The target is an ATPase from Gammaproteobacteria, possibly just one domain of it. Its site, addressed here by a nanobody, combines helices bearing hydrophobic and polar side chains with neighbouring loops.

Target sequence: MIRAWMTTLAIAAAAPTVSAEVVQSSPAGVTLQHRYDIDAAPAEAWQVLIHPESWWPQDHNWSGDSSNMSLAPEAGGCFCEQWDGGSVEHGRVVFAIAPRLLRFEGALGPLQEMAVSAVLTVSLEPTESGTKAVVTYRISGDASHAVDQLAPVVDQVVGQQYGAFAAHASRDRK

Starting nanobody: DVQLVESGGGLVQPGGSLRLSCAASESINDFDAMAWYRQGPGEQRELVAVIMYRDFKVYADSVKGRFTISRDNAKNMVYLLMSNLRPEDTAVYYCNRLSGEPWGQGTQVTVSS

Here is the predicted structure of the unmutated complex.
């Protein structure tokens, strides 16, 4: 039996079928995971994934226009937004193996100012009907940030972002 | 340190409405992410609503459709309009920056049925 503060068994036991969930939560760290079924092969889903300017929600950016976003799918590549008057690094790609895995380091949105470390991983696995995408977002920092208090809202926002990816990837197939 | 003072709480019947206010001691600008949190009896504090750059707003599922966060930067104010209140909304409500500042005293909301 794992100790109570290793609450993964308590949280995980409630909802193995939930497409979005907080997997681990403490004041110093949170892990979120979202699962999507995409009606497209991994290579097609990959091409959508690496073009966030096409699917990222228009109100989830700093410039007001998601067409200003870009992602270079190689180690050291920028997940960036640039416009006349500003720029933002949403993340830096640390691992890319097309069409199976993209990982970037980046504290998204208002997390950026909190001096936390954050790593987002998207894995794309082939299935009979297309692709199973798993998005994992890990946030860690000093316990004083109390990131566990933010976790449900961060989970919702990440779900809106990568839900849009999954929906767009299926639409592009069709 | 920014000082944040919450007000506007009170006793209300189920289905009622309240408007909470948060006065900031320093200027609030468009780039600040401001939030309302709440802590019910015996519960951990939880994020309820955030207002971010370009007035992007995010709500906890438990309050979506019933609560509205807003701000008036000219007055250094953040607001939470709560409607269709339920007994489970009973809590002390706190305002803070998402980046974290010292917590204020909060304002008590009690929904009695």
């Amino acid at each position: 039996m794992i100790r109570a503060w290793m609450t993964t068994l308590a949280i995980a036991a409630a909802a193995p079928t939930v497409s979005a969930e907080v997997v681990q939560s403490s004041p110093a760290g949170v892990t979120l995971q979202h699962r999507y079924d995409i009606d497209a092969a991994p290579a097609e889903a990959w091409q959508v994934l690496i073009h966030p300017e096409s699917w990222w929600p228009q109100d989830h950016n700093w410039s007001g226009d998601s067409s200003n976003m870009s992602l270079a799918p190689e180690a050291g590549g920028c997940f960036c937004e640039q416009w006349d008057g500003g720029s933002v690094e949403h993340g830096r790609v640390v691992f890319a193996i097309a069409p199976r895995l993209l990982r970037f380091e980046g504290a998204l949105g208002p997390l950026q100012e909190m001096a936390v470390s954050a790593v987002l991983t998207v894995s794309l696995e082939p299935t009979e009907s297309g692709t199973k995408a798993v998005v994992t977002y890990r946030i860690s920092g000093d316990a004083s940030h109390a990131v566990d208090q933010l976790a449900p809202v961060v989970d919702q926002v990440v779900g809106q972002q990568y839900g849009a990816f999954a929906a767009h990837a299926s639409r592009d197939r069709k | 340190d920014v000082q944040l003072v919450e007000s506007g709480g009170g006793l209300v019947q189920p289905g009622g409405s309240l408007r909470l206010s948060c006065a900031a001691s320093e200027s609030i600008n468009d780039f600040d992410a401001m939030a309302w949190y709440r802590q019910g009896p015996g519960e951990q504090r939880e994020l309820v609503a955030v207002i971010m750059y370009r007035d992007f707003k995010v709500y906890a599922d438990s309050v979506k459709g019933r609560f509205t966060i807003s701000r008036d930067n000219a007055k250094n104010m953040v607001y939470l309009l709560m409607s269709n209140l339920r007994p489970e909304d009973t809590a002390v409500y706190y305002c803070n920056r998402l980046s974290g500042e010292p917590w204020g005293q909060g304002t008590q909301v009690t929904v009695s049925s």

All structures and changes in binding described here are computational predictions, and none has been measured. Residues are numbered sequentially along each chain, not by an antibody scheme. Each variant is made from, and compared with, the best design so far, called the template.

What does A33W do in CDR1, where the binder's Ala33 rests against target Pro110? The variant ranks about level with the template and is set aside. Trp33 adds contacts with target Trp62, Gly109 and Glu113, but the binder's framework loses contacts with target Gln149 and Leu150, so gains and losses may cancel.

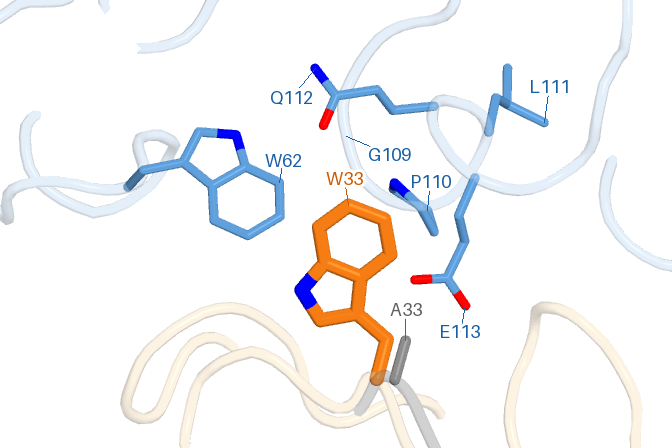
A33W, with the old side chain in gray, the new one in orange and target residues, including Trp62, Pro110 and Glu113, in blue. Dashes in these pictures mark polar contacts in a single prediction; the text counts only contacts that most of the models share.

In CDR3, Ser99 touches and hydrogen-bonds to target Glu113; how does S99N fare? The ranking hardly moves, and Ser99 stays. Asn99 lies against target Met114 instead, apparently exchanging one modest interaction for another.

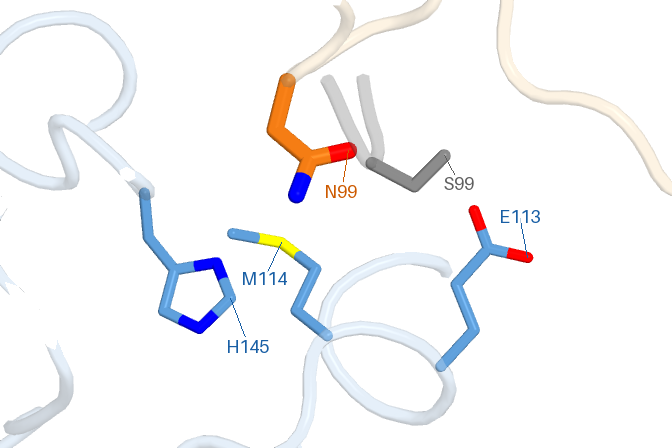
S99N beside target Glu113, Met114 and His145.

Val50 in CDR2 only grazes target Val153, so what comes of V50I? This variant ranks higher and becomes the template. Ile50 itself just brushes target Pro110 and Val153, while the backbone of binder Ala33 gains a hydrogen bond to target Glu113 and binder Leu98 meets target Met114. The extra methyl group may act indirectly, by adjusting how the binder sits.

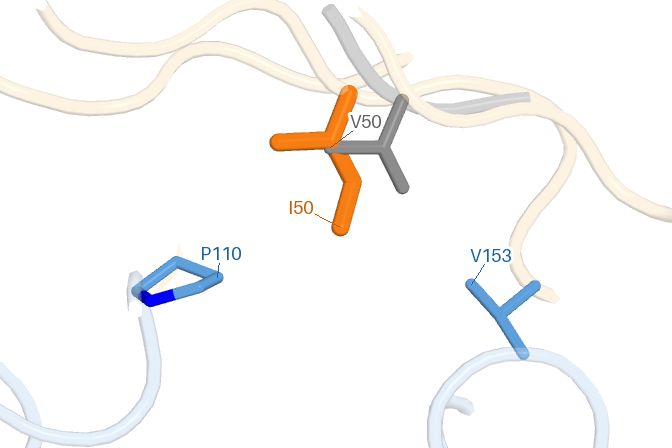
V50I with target Pro110 and Val153.

Does F31Y matter in CDR1, where Phe31 makes only glancing contact with target Glu113? It leaves the ranking much the same and is not kept. Tyr31 is just as marginal, which suggests that its added hydroxyl finds no partner.

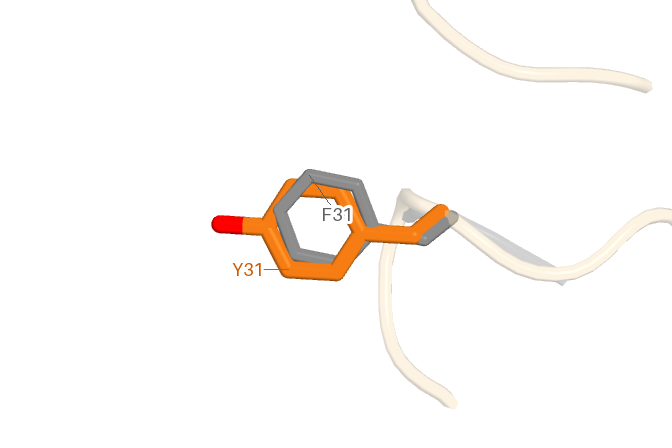
F31Y, with no target residue near enough to be drawn.

What happens with L98S, given that Leu98 in CDR3 sits against target Pro110 and Met114? The variant is expected to be a weaker binder. Ser98 only skims these residues, and the binder's backbone loses hydrogen bonds to target Glu113 and Gln149. A small polar side chain probably leaves this hydrophobic patch poorly covered.

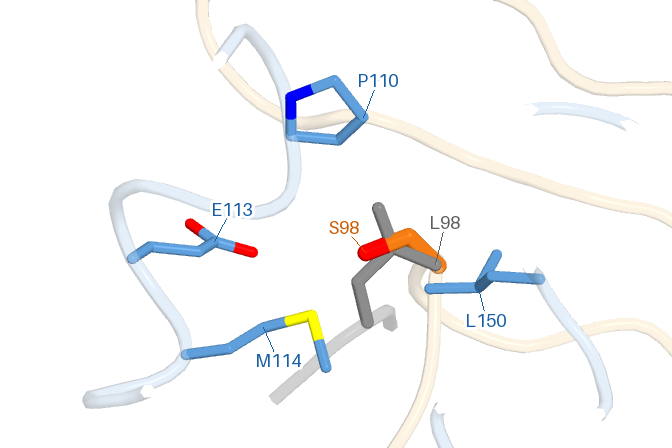
L98S among target Pro110, Glu113, Met114 and Leu150.

And L98I, replacing the same leucine on target Pro110 and Met114? The two designs rank about equally, so Leu98 remains. Ile98 preserves both contacts. Taken with the serine result, this suggests that hydrophobic bulk matters here more than where the side chain branches.

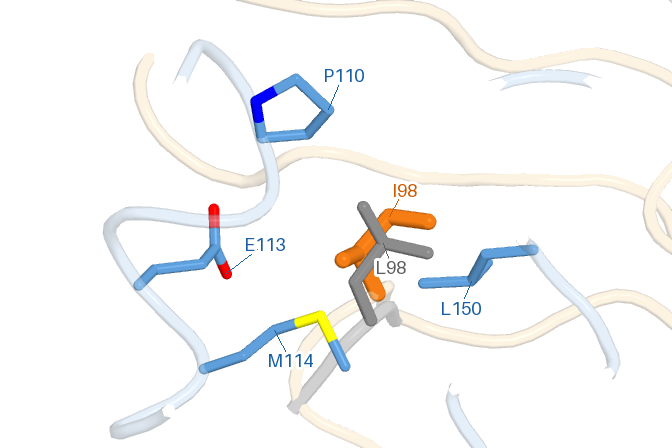
L98I among target Pro110, Glu113, Met114 and Leu150.

Met52 in CDR2 leans on target Pro110; what is the effect of M52I? The variant ranks better, and the mutation joins V50I in the template. Ile52 holds on to target Pro110 and adds Val157. Binder Phe31, Ile50 and Tyr53 also settle against target Trp62, Val153 and His60, respectively, although some framework contacts are lost. The compact, branched isoleucine seems to seat CDR2 more snugly than flexible methionine.

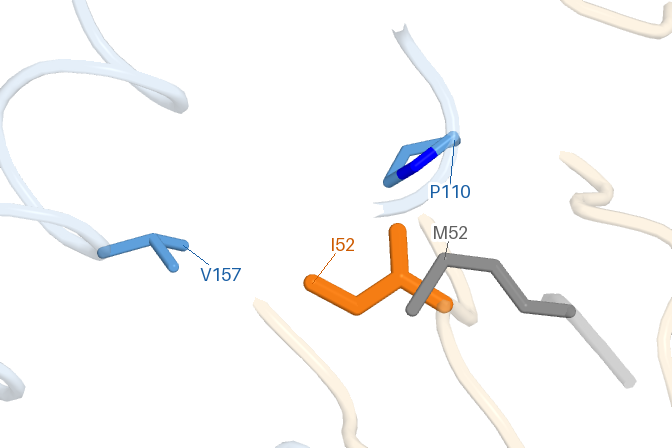
M52I with target Pro110 and Val157.

Now that binder Phe31 lies against target Trp62, how does F31Y compare? There is no appreciable change in rank, and Phe31 stays. Tyr31 makes the same contact, presumably through the aromatic ring that both residues share.

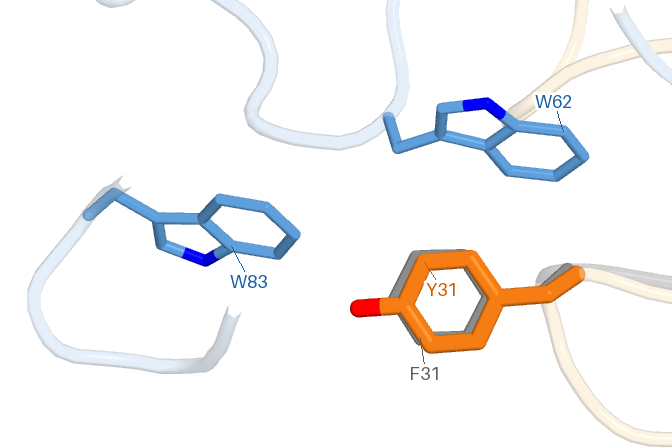
F31Y near target Trp62 and Trp83.

What follows from I52P+Y53S, when binder Ile52 contacts target Pro110 and Val157, and binder Tyr53 lies against target His60, Asn61, Trp62 and Gly109 while hydrogen-bonding to Gln161? The pair ranks lower. The binder shifts, its Pro52 touching target Trp62 and Pro110 and its Ser53 scarcely reaching that tryptophan. Losing the tyrosine's broad contact is a plausible cause, but proline also constrains the backbone, and the two effects cannot be separated.

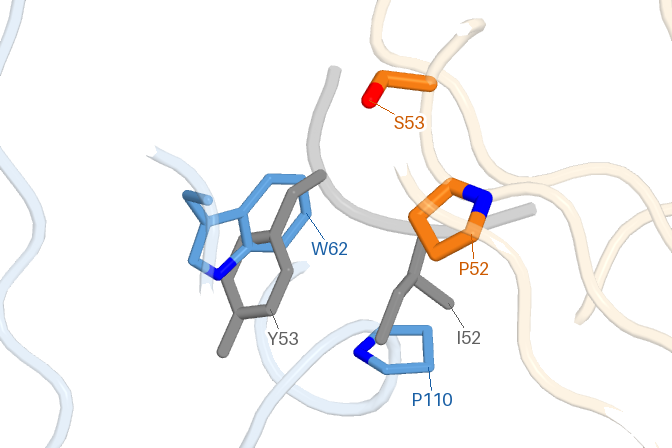
I52P+Y53S with target Trp62 and Pro110, the old binder overlaid on the new pose.

Binder Ser99 by now only brushes target Glu113, so what does S99R bring? The variant ranks alongside the template and is not adopted. Arg99 does form a salt bridge with target Glu113, but the cost of desolvating and ordering a long charged side chain may offset it.

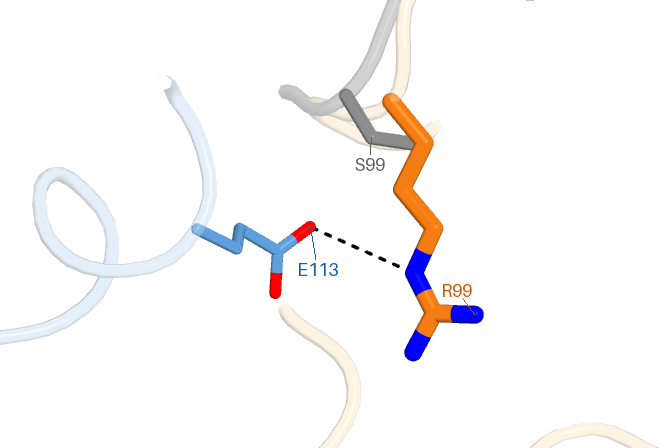
S99R with target Glu113.

How is V58F received in CDR2, where Val58 fits against target Val153, Gln156 and Val157? It ranks worse. Phe58 touches target Pro152, Val153 and Gln156 but not Val157. Binder Ile52 also loses target Val157, and binder Tyr53 its hydrogen bond to target Gln161. The ring is probably too bulky to sit on this helix without disturbing its neighbours.

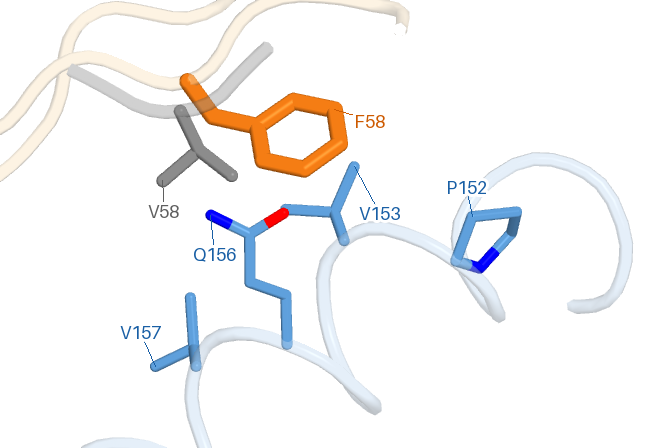
V58F against target Pro152, Val153, Gln156 and Val157.

Asp32 in CDR1 has no lasting target contact, while Phe56 in CDR2 rests on target Asp59 and His60; what does D32S+F56L do? This variant is expected to be a stronger binder, and both mutations enter the template. Ser32 still has no regular partner, and Leu56 keeps the phenylalanine's contacts. In CDR3, however, Arg97 gains a salt bridge to target Glu113 and Ser99 a hydrogen bond to the backbone of target Ala146. Removing a negative charge near that glutamate may help, as may a smaller residue at binder position 56, but neither mutation is tested alone.

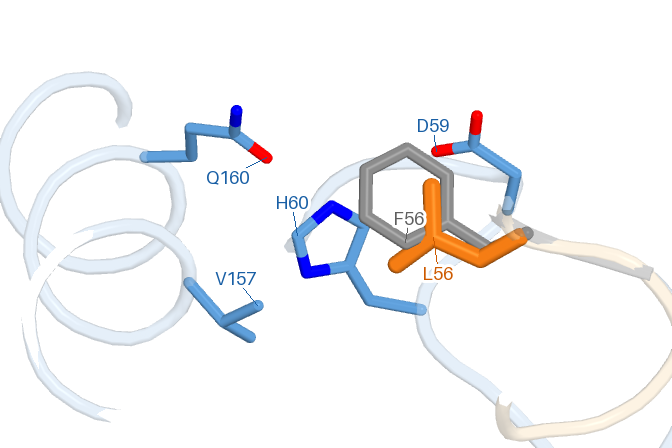
F56L with target Asp59, His60, Val157 and Gln160.

What about L56R, in place of the leucine lying on target Asp59 and His60? The variant ranks far lower. Arg56 forms a salt bridge with target Asp59 and a hydrogen bond to Gln160, yet no longer covers His60, and CDR3 loses its links to target Glu113 and Ala146. The new charge pair apparently cannot repay the disruption across the interface.

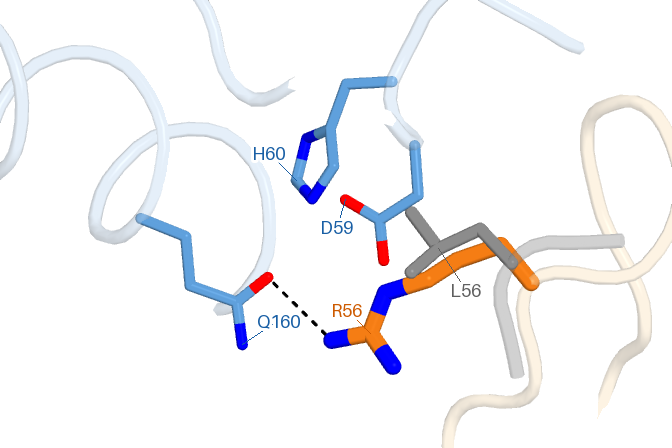
L56R with target Asp59, His60 and Gln160.

Binder Tyr53 spans target His60, Asn61, Trp62, Gly109 and Gln161, and binder Arg54 touches target Trp62 and Ser63 while hydrogen-bonding to the tryptophan's backbone; how does Y53R+R54K fare? A much weaker binder is expected. Arg53 touches target Trp62 and bonds to the backbone of Asn61, but Lys54 finds no stable contact, and binder Ile52 parts from target Val157. A loosened grip on the target loop is the likely cause, though the share of each mutation is unknown.

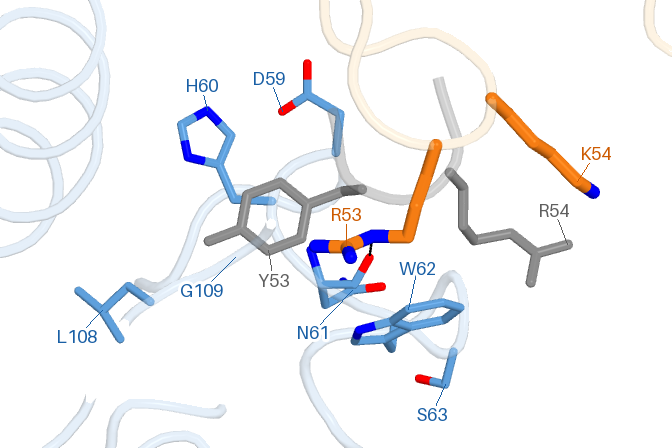
Y53R+R54K with the target loop from Asp59 to Ser63, along with Leu108 and Gly109.

What does R54G do by itself, replacing the arginine that engages target Trp62 and Ser63? It ranks lower than the template. Gly54 makes no persistent contact, binder Ile52 loses target Val157, and binder Tyr53 no longer bonds to target Gln161. The arginine may both hold the target loop and steady the rest of CDR2.

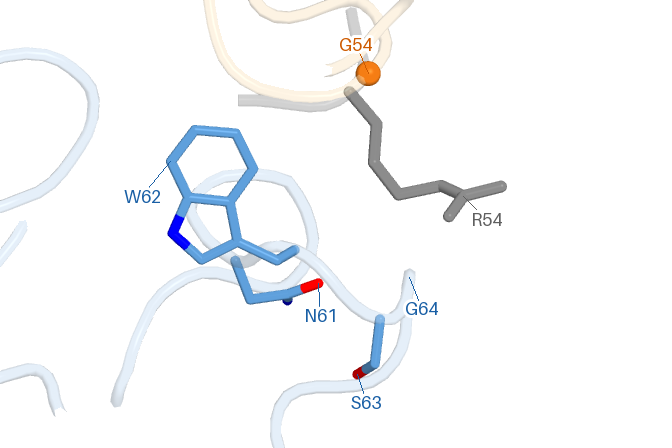
R54G beside target Asn61, Trp62, Ser63 and Gly64.

With binder Ile52 on target Pro110 and Val157, where does the reversion I52M rank? Worse than the template. The binder shifts, and its Met52 retains only target Pro110. Framework contacts return, but binder Phe31, Ile50 and Tyr53 give up those they gained with isoleucine. This mirror image of M52I supports the idea that position 52 sets how the binder is seated.

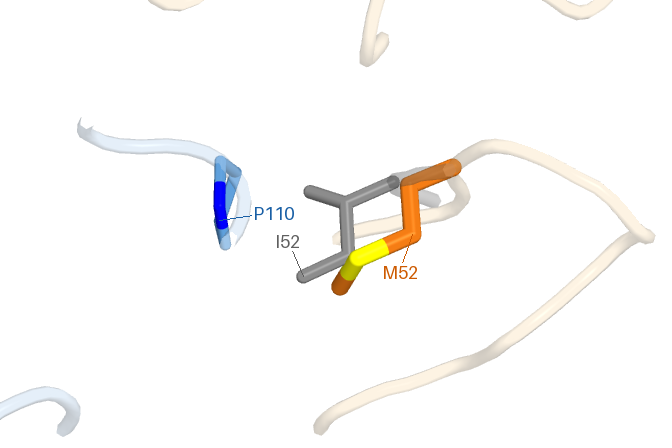
I52M with target Pro110, the old binder overlaid on the new pose.

Gly100 in CDR3 lightly skirts target Ser144, His145 and Ala146; does G100S make a difference? The rank is essentially unchanged, and the template stands. Ser100 has no consistent contact, while binder Ser99 trades its hydrogen bonds to the target backbone for one to target Gln149, perhaps a roughly even exchange.

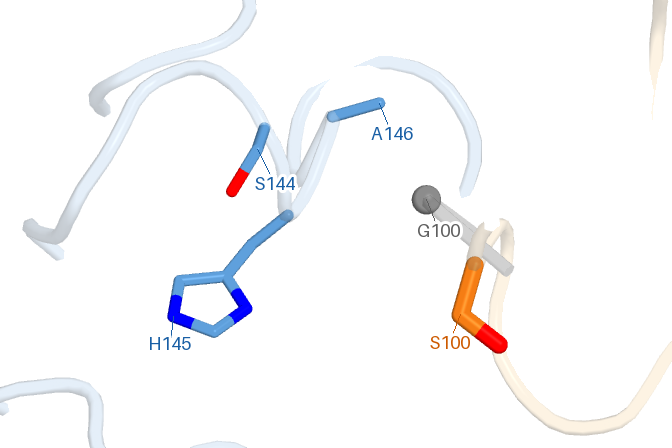
G100S near target Ser144, His145 and Ala146.

How does G100A compare, at the same glycine bordering target Ser144, His145 and Ala146? It too ranks on a par with the template and is left out. Ala100 merely grazes target Ser144 and His145, consistent with an edge position that tolerates small residues.

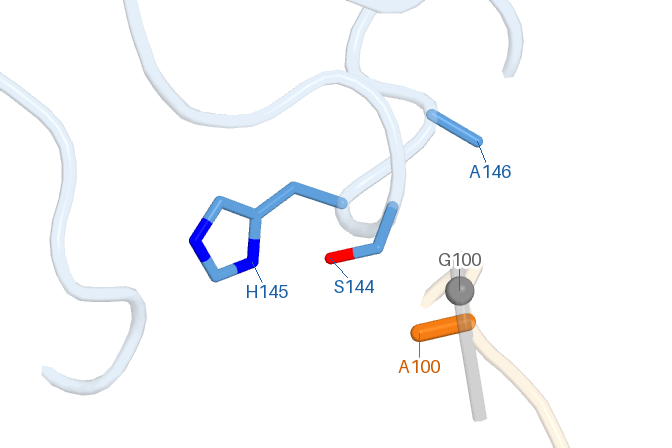
G100A near target Ser144, His145 and Ala146.

The best design overall carries D32S+V50I+M52I+F56L. It ranks far better than the starting nanobody, and its interface is predicted with confidence.

Final sequence: DVQLVESGGGLVQPGGSLRLSCAASESINDFSAMAWYRQGPGEQRELVAIIIYRDLKVYADSVKGRFTISRDNAKNMVYLLMSNLRPEDTAVYYCNRLSGEPWGQGTQVTVSS

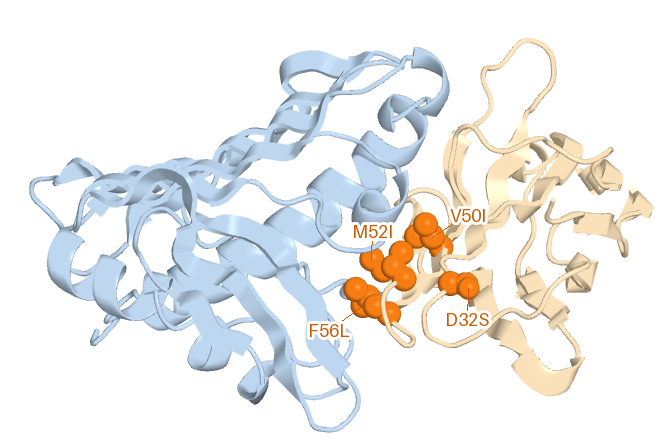
The whole final complex, with the target in pale blue, the binder in pale orange and side chains that differ from the start as orange spheres.

For this target, the predictions favor an interface built around CDR2. Compact, branched hydrophobic residues, the binder's Ile50, Ile52 and Val58, cover the helical patch of target Pro110, Val153 and Val157, helped by framework Leu47. The target loop from Asp59 to Ser63 is best served by binder Tyr53, Arg54 and a nonpolar residue such as Leu56, with either phenylalanine or tyrosine at binder position 31 against target Trp62.

In CDR3, the predictions favor leucine or isoleucine at position 98, beside target Met114. In the best design it is flanked by binder Arg97, paired with target Glu113, and binder Ser99, bonded to the backbone of target His145 and Ala146. A neutral residue at binder position 32 may help, though it is seen only together with Leu56.

The binder changes to avoid are methionine at 52, a bulky ring at 58, arginine at 56, serine at 98, and replacements that strip away the contacts of Tyr53 and Arg54. An arginine that adds a salt bridge brings no predicted gain at either 56 or 99; the higher-ranking designs preserve the close fit of CDR2 against both the helices and the loop.